# Swapping side chains in a minibinder against a *Mycolicibacterium goodii* SCP2 domain-containing protein

The starting design was a helical minibinder of 63 residues, modelled against an SCP2 domain-containing protein from *Mycolicibacterium goodii*.

Target sequence: MLREQITALAGAANTRRVAGWTGAVAIVVGEHHWVTCVVGPSAVELSDRSITAPTTLRASSFAALHRWLIDGVDYTHLVASGEFTVLGVYFDVLLLSKVLGLRPDRKASVSR

Starting design: SISRIESYIDSYEDFQIIKRSVYYLENGDENFRNSLSKEEIELIYELYDLYKDEYKEFEEEEE

Predicted complex (target, then binder):
């Protein structure tokens, strides 16, 4: 379940990986808000409400989110394929993925 | 905000994201370019140049 997965990732998030960066990324599927990730100094909080965020990560479908959050497909690939579009600051998504532990080696980490 | 991204490139895994971004920009993928500003594209290339030598020895050498 995608919502359970992102909740677990947020709960295990390591904000030290981004050294005090704070921000917010709204995740949208199609035209509909799904969840906003709010990165604070010590925790990541999830909001079901559409709140103002500097950056929006738009997924073309819930299948694209599954590839990212469950299958461990790197977000750069998903942006390249058109499954993700970033509105605002692209690097906020890099920082979010880093704090959530969703980086290119997630699948490799499992094998190690 | 952009200036802080340099401090967050602290592992080979972080550099791999930059390297993949350069790959997608150089292969002419419109989808990837549409998600970045001109300033962000320039920063990606700067980060690549800044860190490519630091991580070159990590597991591979250009032959």
């Amino acid at each position: 379940m995608l919502r359970e997965q992102i909740t677990a990732l947020a709960g295990a998030a390591n904000t030290r990986r981004v050294a005090g960066w704070t921000g917010a990324v709204a995740i949208v599927v199609g035209e509909h808000h799904w969840v906003t990730c709010v990165v604070g100094p010590s925790a990541v909080e999830l909001s079901d409400r559409s709140i103002t965020a500097p950056t929006t990560l738009r997924a073309s479908s819930f299948a694209a989110l599954h590839r990212w959050l469950i299958d461990g497909v790197d977000y750069t690939h998903l942006v390249a394929s058109g499954e993700f579009t970033v509105l605002g600051v692209y690097f906020d998504v890099l920082l979010l993925s880093k704090v959530l532990g969703l980086r290119p080696d997630r699948k490799a980490s499992v094998s190690r | 905000s952009i200036s802080r991204i340099e401090s967050y490139i602290d592992s080979y895994e972080d550099f791999q994201i930059i390297k993949r971004s350069v790959y997608y920009l150089e292969n002419g993928d419109e989808n990837f370019r549409n998600s970045l500003s001109k300033e962000e594209i320039e920063l990606i290339y700067e980060l690549y140049d800044l860190y490519k030598d630091e991580y070159k020895e990590f597991e591979e050498e250009e032959e």

All structures and outcomes here came from computer predictions of the interface, not from measurements.

The binder's first helix set Tyr8 against target Val18, Ala19, Trp21 and Leu95, while binder Asp10 and Asp14 paired with target Lys98. Its second and third helices covered the target's surface from Asp74 to Tyr90, and its fourth lay against target Phe91. Each mutant carried swaps in the binder and was compared with the working design, the best found up to that point.

## Leucine in place of Ile5, histidine in place of Tyr24

Ile5, in helix 1, touched target Phe91 and Leu95; Tyr24, in helix 2, met target Thr76, His77 and Ala80. The mutant ranked about level with the start and was set aside. Leucine kept the same partners and histidine preserved a hydrogen bond to target His77, so both probably did much the same work.

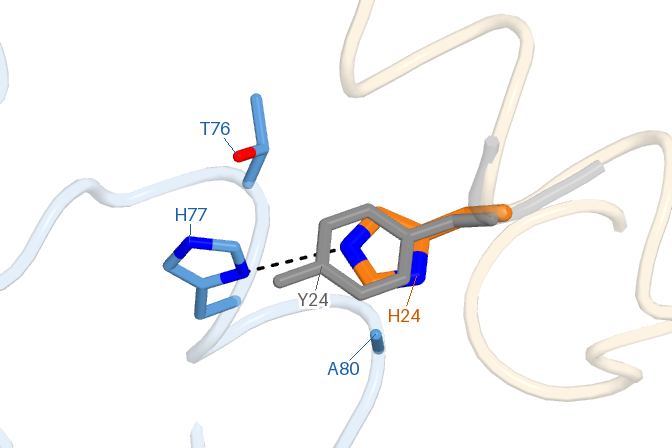
Histidine in place of Tyr24 beside target Thr76, His77 and Ala80, with the old side chain gray, the new one orange and the target's residues blue. Only one of the repeated predictions is pictured each time, with dashes for its possible hydrogen bonds; a bond that most other predictions lack is treated as absent in the text.

## Arginine in place of Tyr24, leucine in place of Asn31, alanine in place of Ser35

Tyr24 hydrogen-bonded to target His77, while Asn31 and Ser35, in helix 3, bonded to the target backbone at Ala80 and Val86. The predicted loss was large. No reliable pose emerged; removing these polar anchors together may have been too much.

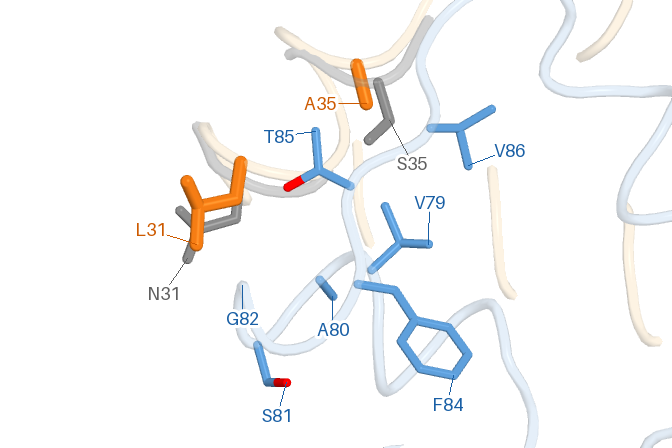
Alanine in place of Ser35 and leucine in place of Asn31, laid onto the earlier pose near target Ala80, Gly82 and Val86.

## Methionine in place of Ile17, valine in place of Glu40, tryptophan in place of Leu43

Ile17, in helix 2, nestled among target Tyr75, Leu94 and Pro104. In helix 4, Glu40 bonded to the backbone of target Tyr90, and Leu43 touched target Phe91. This mutant ranked lower. Its placement was uncertain, leaving altered packing or a missing hydrogen bond as guesses.

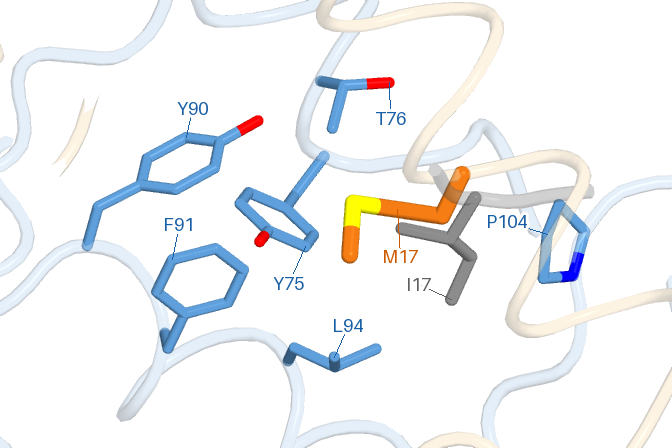
Methionine in place of Ile17, with target Tyr75, Leu94 and Pro104.

## Leucine in place of Asn31

Asn31 rested on target Ala80 and Gly82, bonding to the former's backbone. Swapping it alone made little difference, and asparagine stayed. Leucine only grazed the target from Val79 to Gly82, suggesting that the hydrogen bond was dispensable by itself.

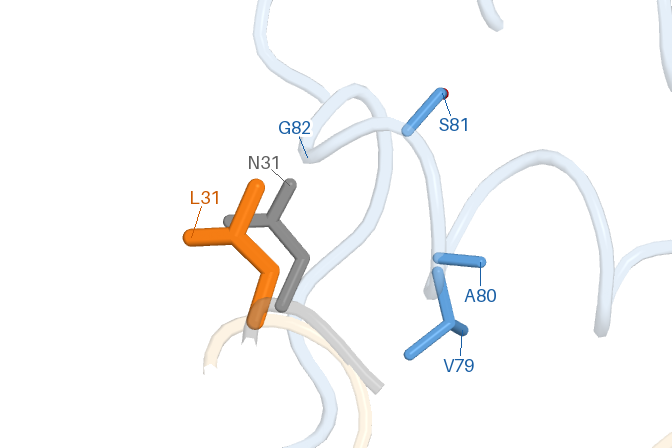
Leucine in place of Asn31, with target Val79 through Gly82.

## Lysine in place of Gln16

Gln16, in helix 2, had no lasting target contact. The swap brought a predicted gain, and this mutant became the working design. Lysine lay against target Pro104, its long hydrocarbon stem probably suiting the nonpolar ring.

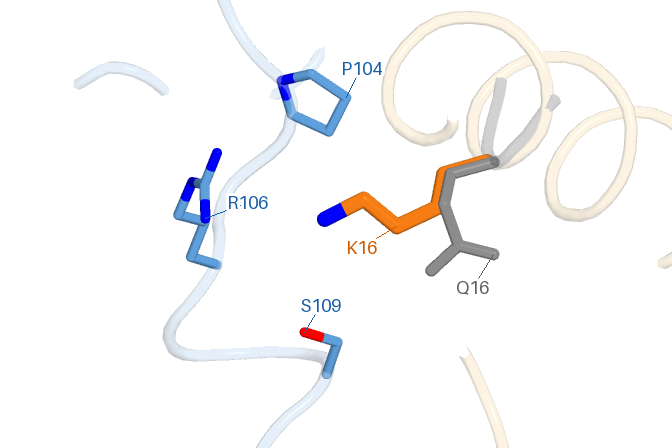
Lysine in place of Gln16, with target Pro104, Arg106 and Ser109.

## Leucine in place of Phe32

From helix 3, Phe32 spanned target Thr76, Val79, Ala80 and Tyr90. The mutant was expected to be a weaker binder. Leucine reached only Val79 and Tyr90 of these, and binder Ser21 lost its hydrogen bond to target Tyr90. New contacts elsewhere apparently could not make up for the broad aromatic ring.

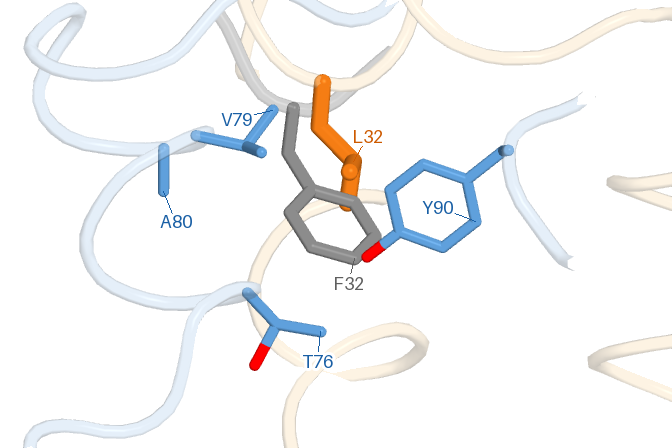
Leucine in place of Phe32, with target Thr76, Val79, Ala80 and Tyr90.

## Methionine in place of Arg20, glutamine in place of Tyr24

Arg20, in helix 2, formed a salt bridge with target Asp74 and, like Tyr24, hydrogen-bonded to target His77. The ranking hardly moved, so neither swap was kept. The binder shifted, bringing both new side chains to target Tyr90 and taking Ile5 off target Phe91 and Leu95. Gains and losses seemingly cancelled.

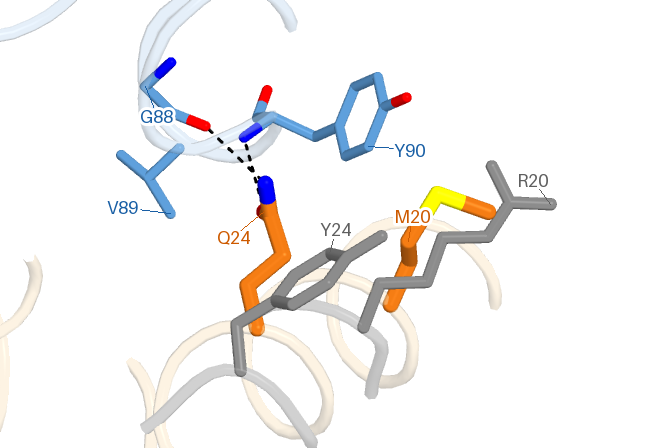
Glutamine in place of Tyr24 and methionine in place of Arg20 near target Gly88, Val89 and Tyr90, with the old binder laid onto the new pose.

## Leucine in place of Lys16

Lys16 leaned on target Pro104. Leucine ranked about equally, and lysine remained. The new side chain touched target Pro104 and Arg106, supporting the idea that packing mattered more here than positive charge.

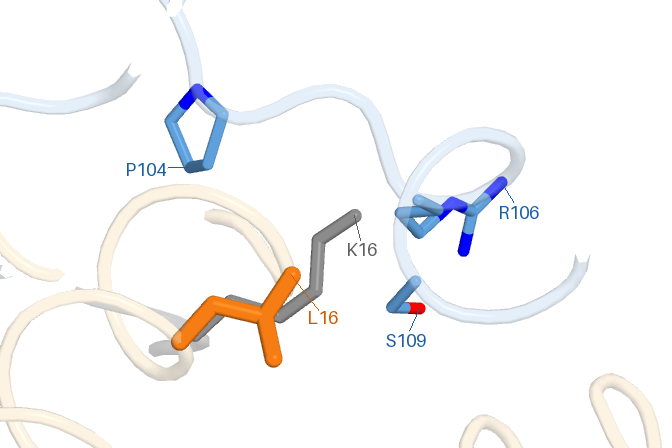
Leucine in place of Lys16, with target Pro104, Arg106 and Ser109.

## Phenylalanine in place of Tyr8, glycine in place of Ile17

Tyr8 hydrogen-bonded to the target backbone at Ala19 and Trp21, while Ile17 met target Tyr75, Leu94 and Pro104. A predicted loss followed. Phenylalanine retained the ring packing without those bonds, and glycine, lacking a side chain, gave up isoleucine's contacts. Either could explain the result, as could glycine's tendency to loosen helices.

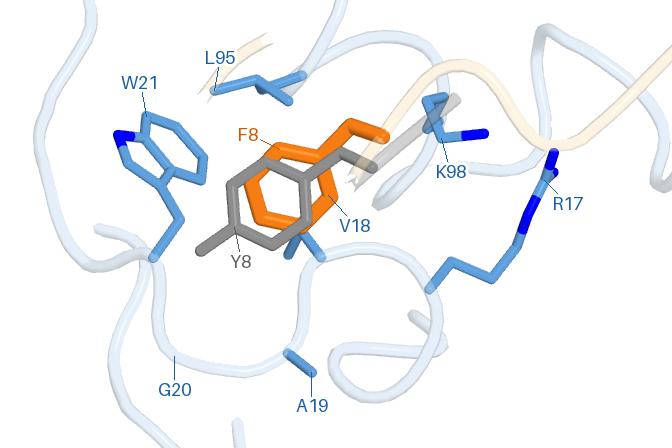
Phenylalanine in place of Tyr8, with target Val18, Ala19, Trp21 and Leu95.

## Glutamine in place of Asp14, lysine in place of Ile17, isoleucine in place of Glu40

Asp14 paired with target Lys98, Ile17 occupied the patch around target Leu94, and Glu40 bonded to the target backbone at Tyr90 and Phe91. The mutant ranked far lower and could not be placed reliably. Plausibly, it suffered from losing polar partners while putting a charge into nonpolar surroundings.

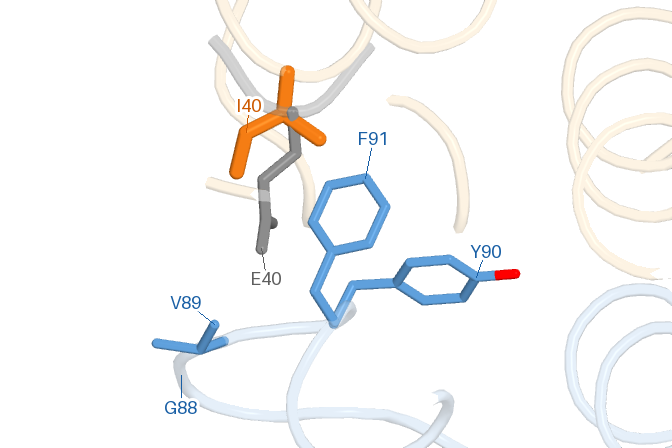
Isoleucine in place of Glu40, laid onto the earlier pose near target Gly88 through Phe91.

## Threonine in place of Arg20, glutamine in place of Glu63

Arg20 engaged target Asp74 and His77, whereas the terminal Glu63 had no regular partner. This pair ranked higher, and both swaps entered the working design. Threonine settled against target Thr76, and Gln63 stayed free. The salt bridge was evidently expendable, though the contacts did not clearly explain the gain.

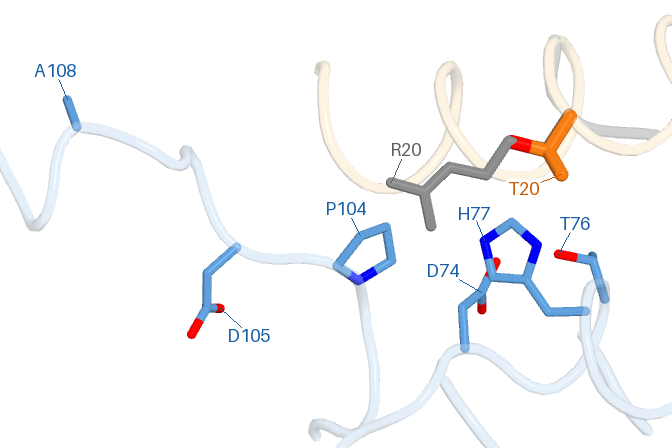
Threonine in place of Arg20, with target Asp74, Thr76 and His77.

## Aspartate in place of Glu62

At the end of helix 4, Glu62 hydrogen-bonded to the backbone of target Lys107. The prediction was essentially unchanged, and glutamate stayed. The shorter aspartate merely brushed target Arg106, so the old bond probably contributed little.

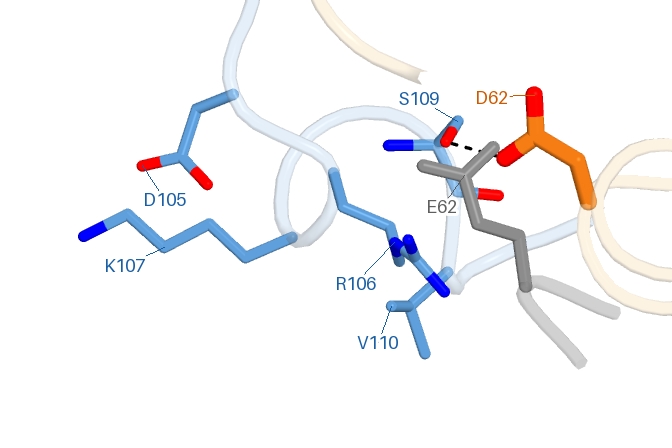
Aspartate in place of Glu62, with target Arg106 and Lys107.

## Leucine in place of Ile2, lysine in place of Glu26, asparagine in place of Asp29

Only Asp29, in the loop after helix 2, consistently touched the target, at Ala80. Expected to be a stronger binder, this mutant became the working design. Asparagine added a hydrogen bond to that residue's backbone, as an amide can donate where a carboxylate cannot. This may have helped, but Leu2 and Lys26, though still without steady contacts, could also have contributed.

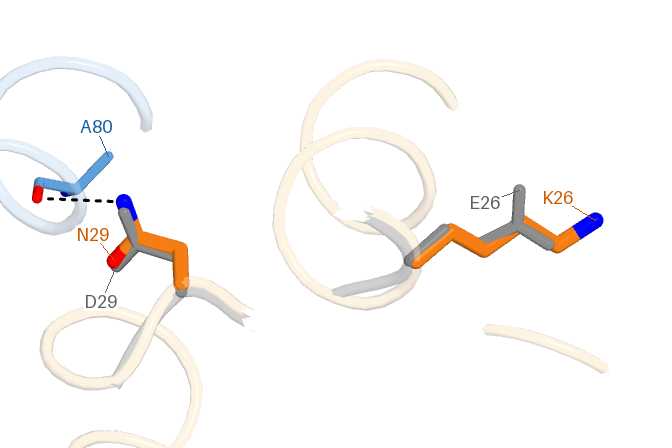
Asparagine in place of Asp29 and lysine in place of Glu26, with target Ala80.

## Aspartate in place of Thr20, proline in place of Ser21, lysine in place of Leu36

Thr20 touched target Thr76; Ser21 hydrogen-bonded to target Tyr90, against which the binder's loop residue Leu36 also rested. The result was a large predicted loss, with no dependable pose. Proline may have disrupted helix 2, and the new charges may have spoiled the packing.

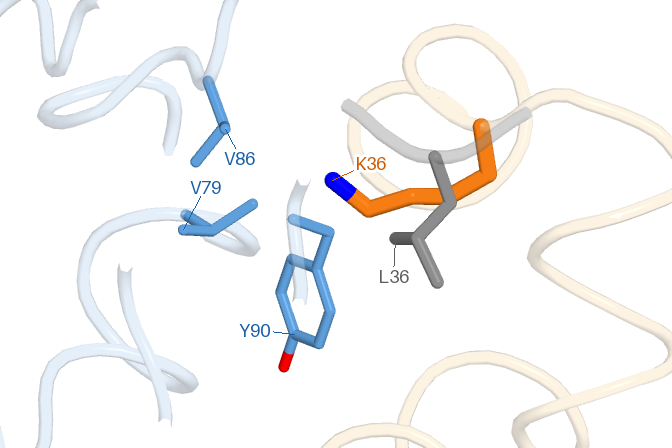
Lysine in place of Leu36, laid onto the earlier pose near target Val79, Val86 and Tyr90.

## Lysine in place of Asp10, arginine in place of Tyr24, leucine in place of Asn31

The loop residue Asp10 paired with target Lys98, Tyr24 met target His77 and Ala80, and Asn31 touched target Ala80 and Gly82. A much weaker binder was predicted, and its position was unresolved. Since Leu31 alone had been tolerated, suspicion fell on Arg24 and on repulsion between Lys10 and target Lys98.

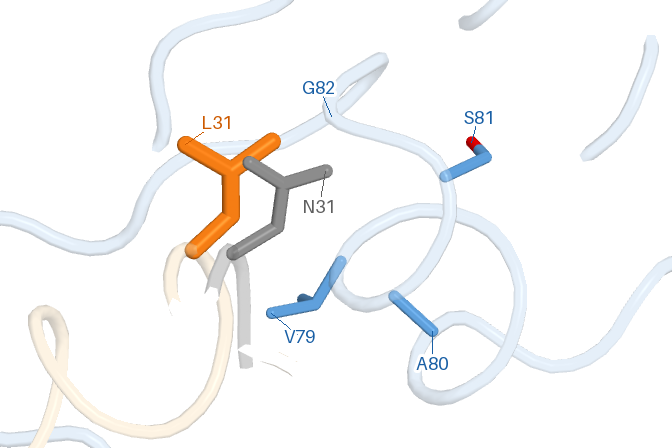
Leucine in place of Asn31, laid onto the earlier pose near target Val79 through Gly82.

## Isoleucine in place of Tyr8, leucine in place of Tyr24

Tyr8 lay among target Val18, Ala19, Trp21 and Leu95, and Tyr24 bonded to target His77. Together the swaps ranked lower. Isoleucine retained only target Leu95, while leucine touched target Thr76 and Ala80 without the hydrogen bond. These aliphatic side chains probably lacked the reach and polar tip useful at one or both sites.

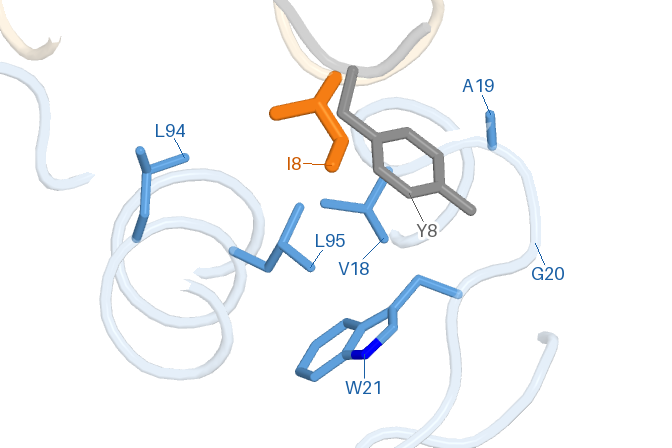
Isoleucine in place of Tyr8, with target Val18, Ala19, Trp21 and Leu95.

## Methionine in place of Leu43, glutamate in place of Phe58

Within helix 4, Leu43 met target Phe91 and Phe58 had no stable target contact. The pair gave a predicted gain and was carried forward. Methionine stayed on target Phe91, while Glu58 and binder Glu13 both gained contact with target Arg106. An acidic side chain may suit that basic neighbourhood, although neither swap was tested alone.

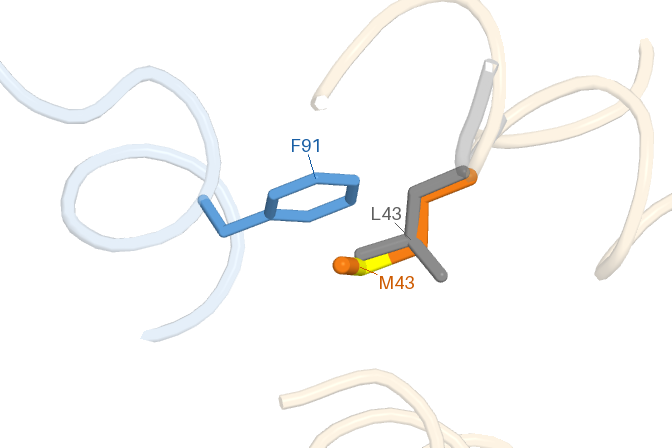
Methionine in place of Leu43, with target Phe91.

## Tryptophan in place of Ser11, glutamine in place of Glu13

Ser11, in the first loop, hydrogen-bonded to target Arg103; Glu13, in helix 2, ran along target Arg103 through Arg106. This mutant ranked far below the working design. Tryptophan found no consistent partner, and glutamine only skimmed target Arg103. Binder Tyr8 also lost its bonds to target Ala19 and Trp21, and Asp10 its salt bridge, suggesting that the disturbance spread.

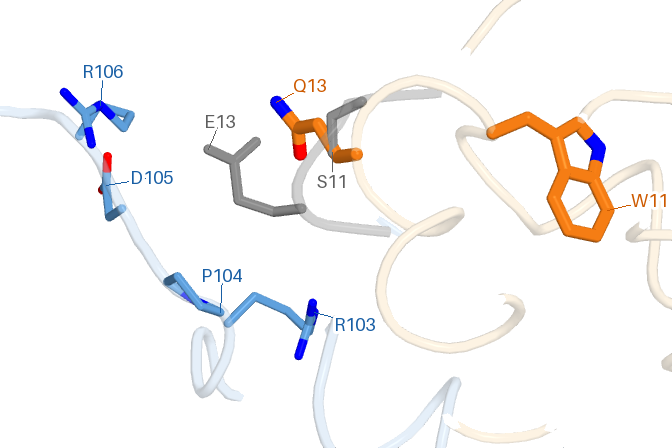
Glutamine in place of Glu13 and tryptophan in place of Ser11, with target Arg103 through Arg106.

## The final design

The best design overall was the mutant that introduced Met43 and Glu58, which also inherited Leu2, Lys16, Thr20, Lys26, Asn29 and Gln63. It ranked far higher than the start, with a confidently predicted interface.

Final sequence: SLSRIESYIDSYEDFKIIKTSVYYLKNGNENFRNSLSKEEIEMIYELYDLYKDEYKEEEEEEQ

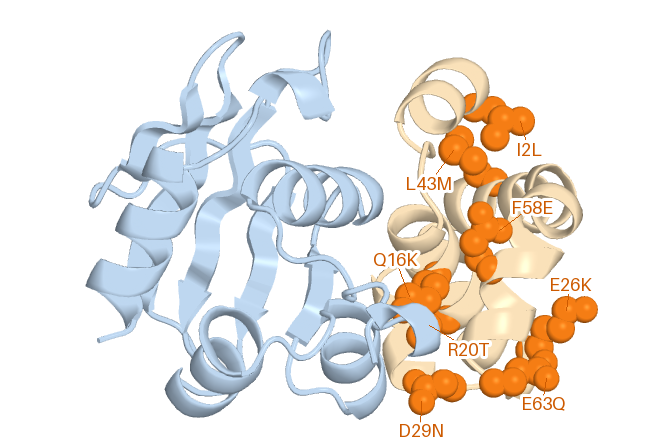
The whole final complex, with the target pale blue, the binder pale orange and side chains that differ from the start as orange spheres.

## What this target wants from a binder

The predictions favored keeping the binder's main packing residues: tyrosine at 8 against target Trp21, isoleucine at 17 by target Leu94, phenylalanine at 32 between target Thr76 and Tyr90, and nonpolar side chains at 5, 43 and 44 around target Phe91. Of these, only Phe32 was tested alone. Position 16 suited a side chain able to lie on target Pro104, whether lysine or leucine.

Around them, the favored design had Asp10 and Asp14 facing target Lys98, and Ser11, Glu13 and Glu58 along the target loop bearing Arg103 and Arg106. Binder Thr20 met target Thr76, Ser21 and Tyr24 hydrogen-bonded to target Tyr90 and His77, and Asn29, Ser35 and Glu40 bonded to the target's backbone.

The predictions argued against shrinking Phe32 to leucine. With less certainty, because the swaps came in groups, they also disfavored replacing Tyr8, Ile17 or Glu40, positive charges at 10, 24 or 36, proline within helix 2, and a bulky residue at 11 combined with a neutral one at 13.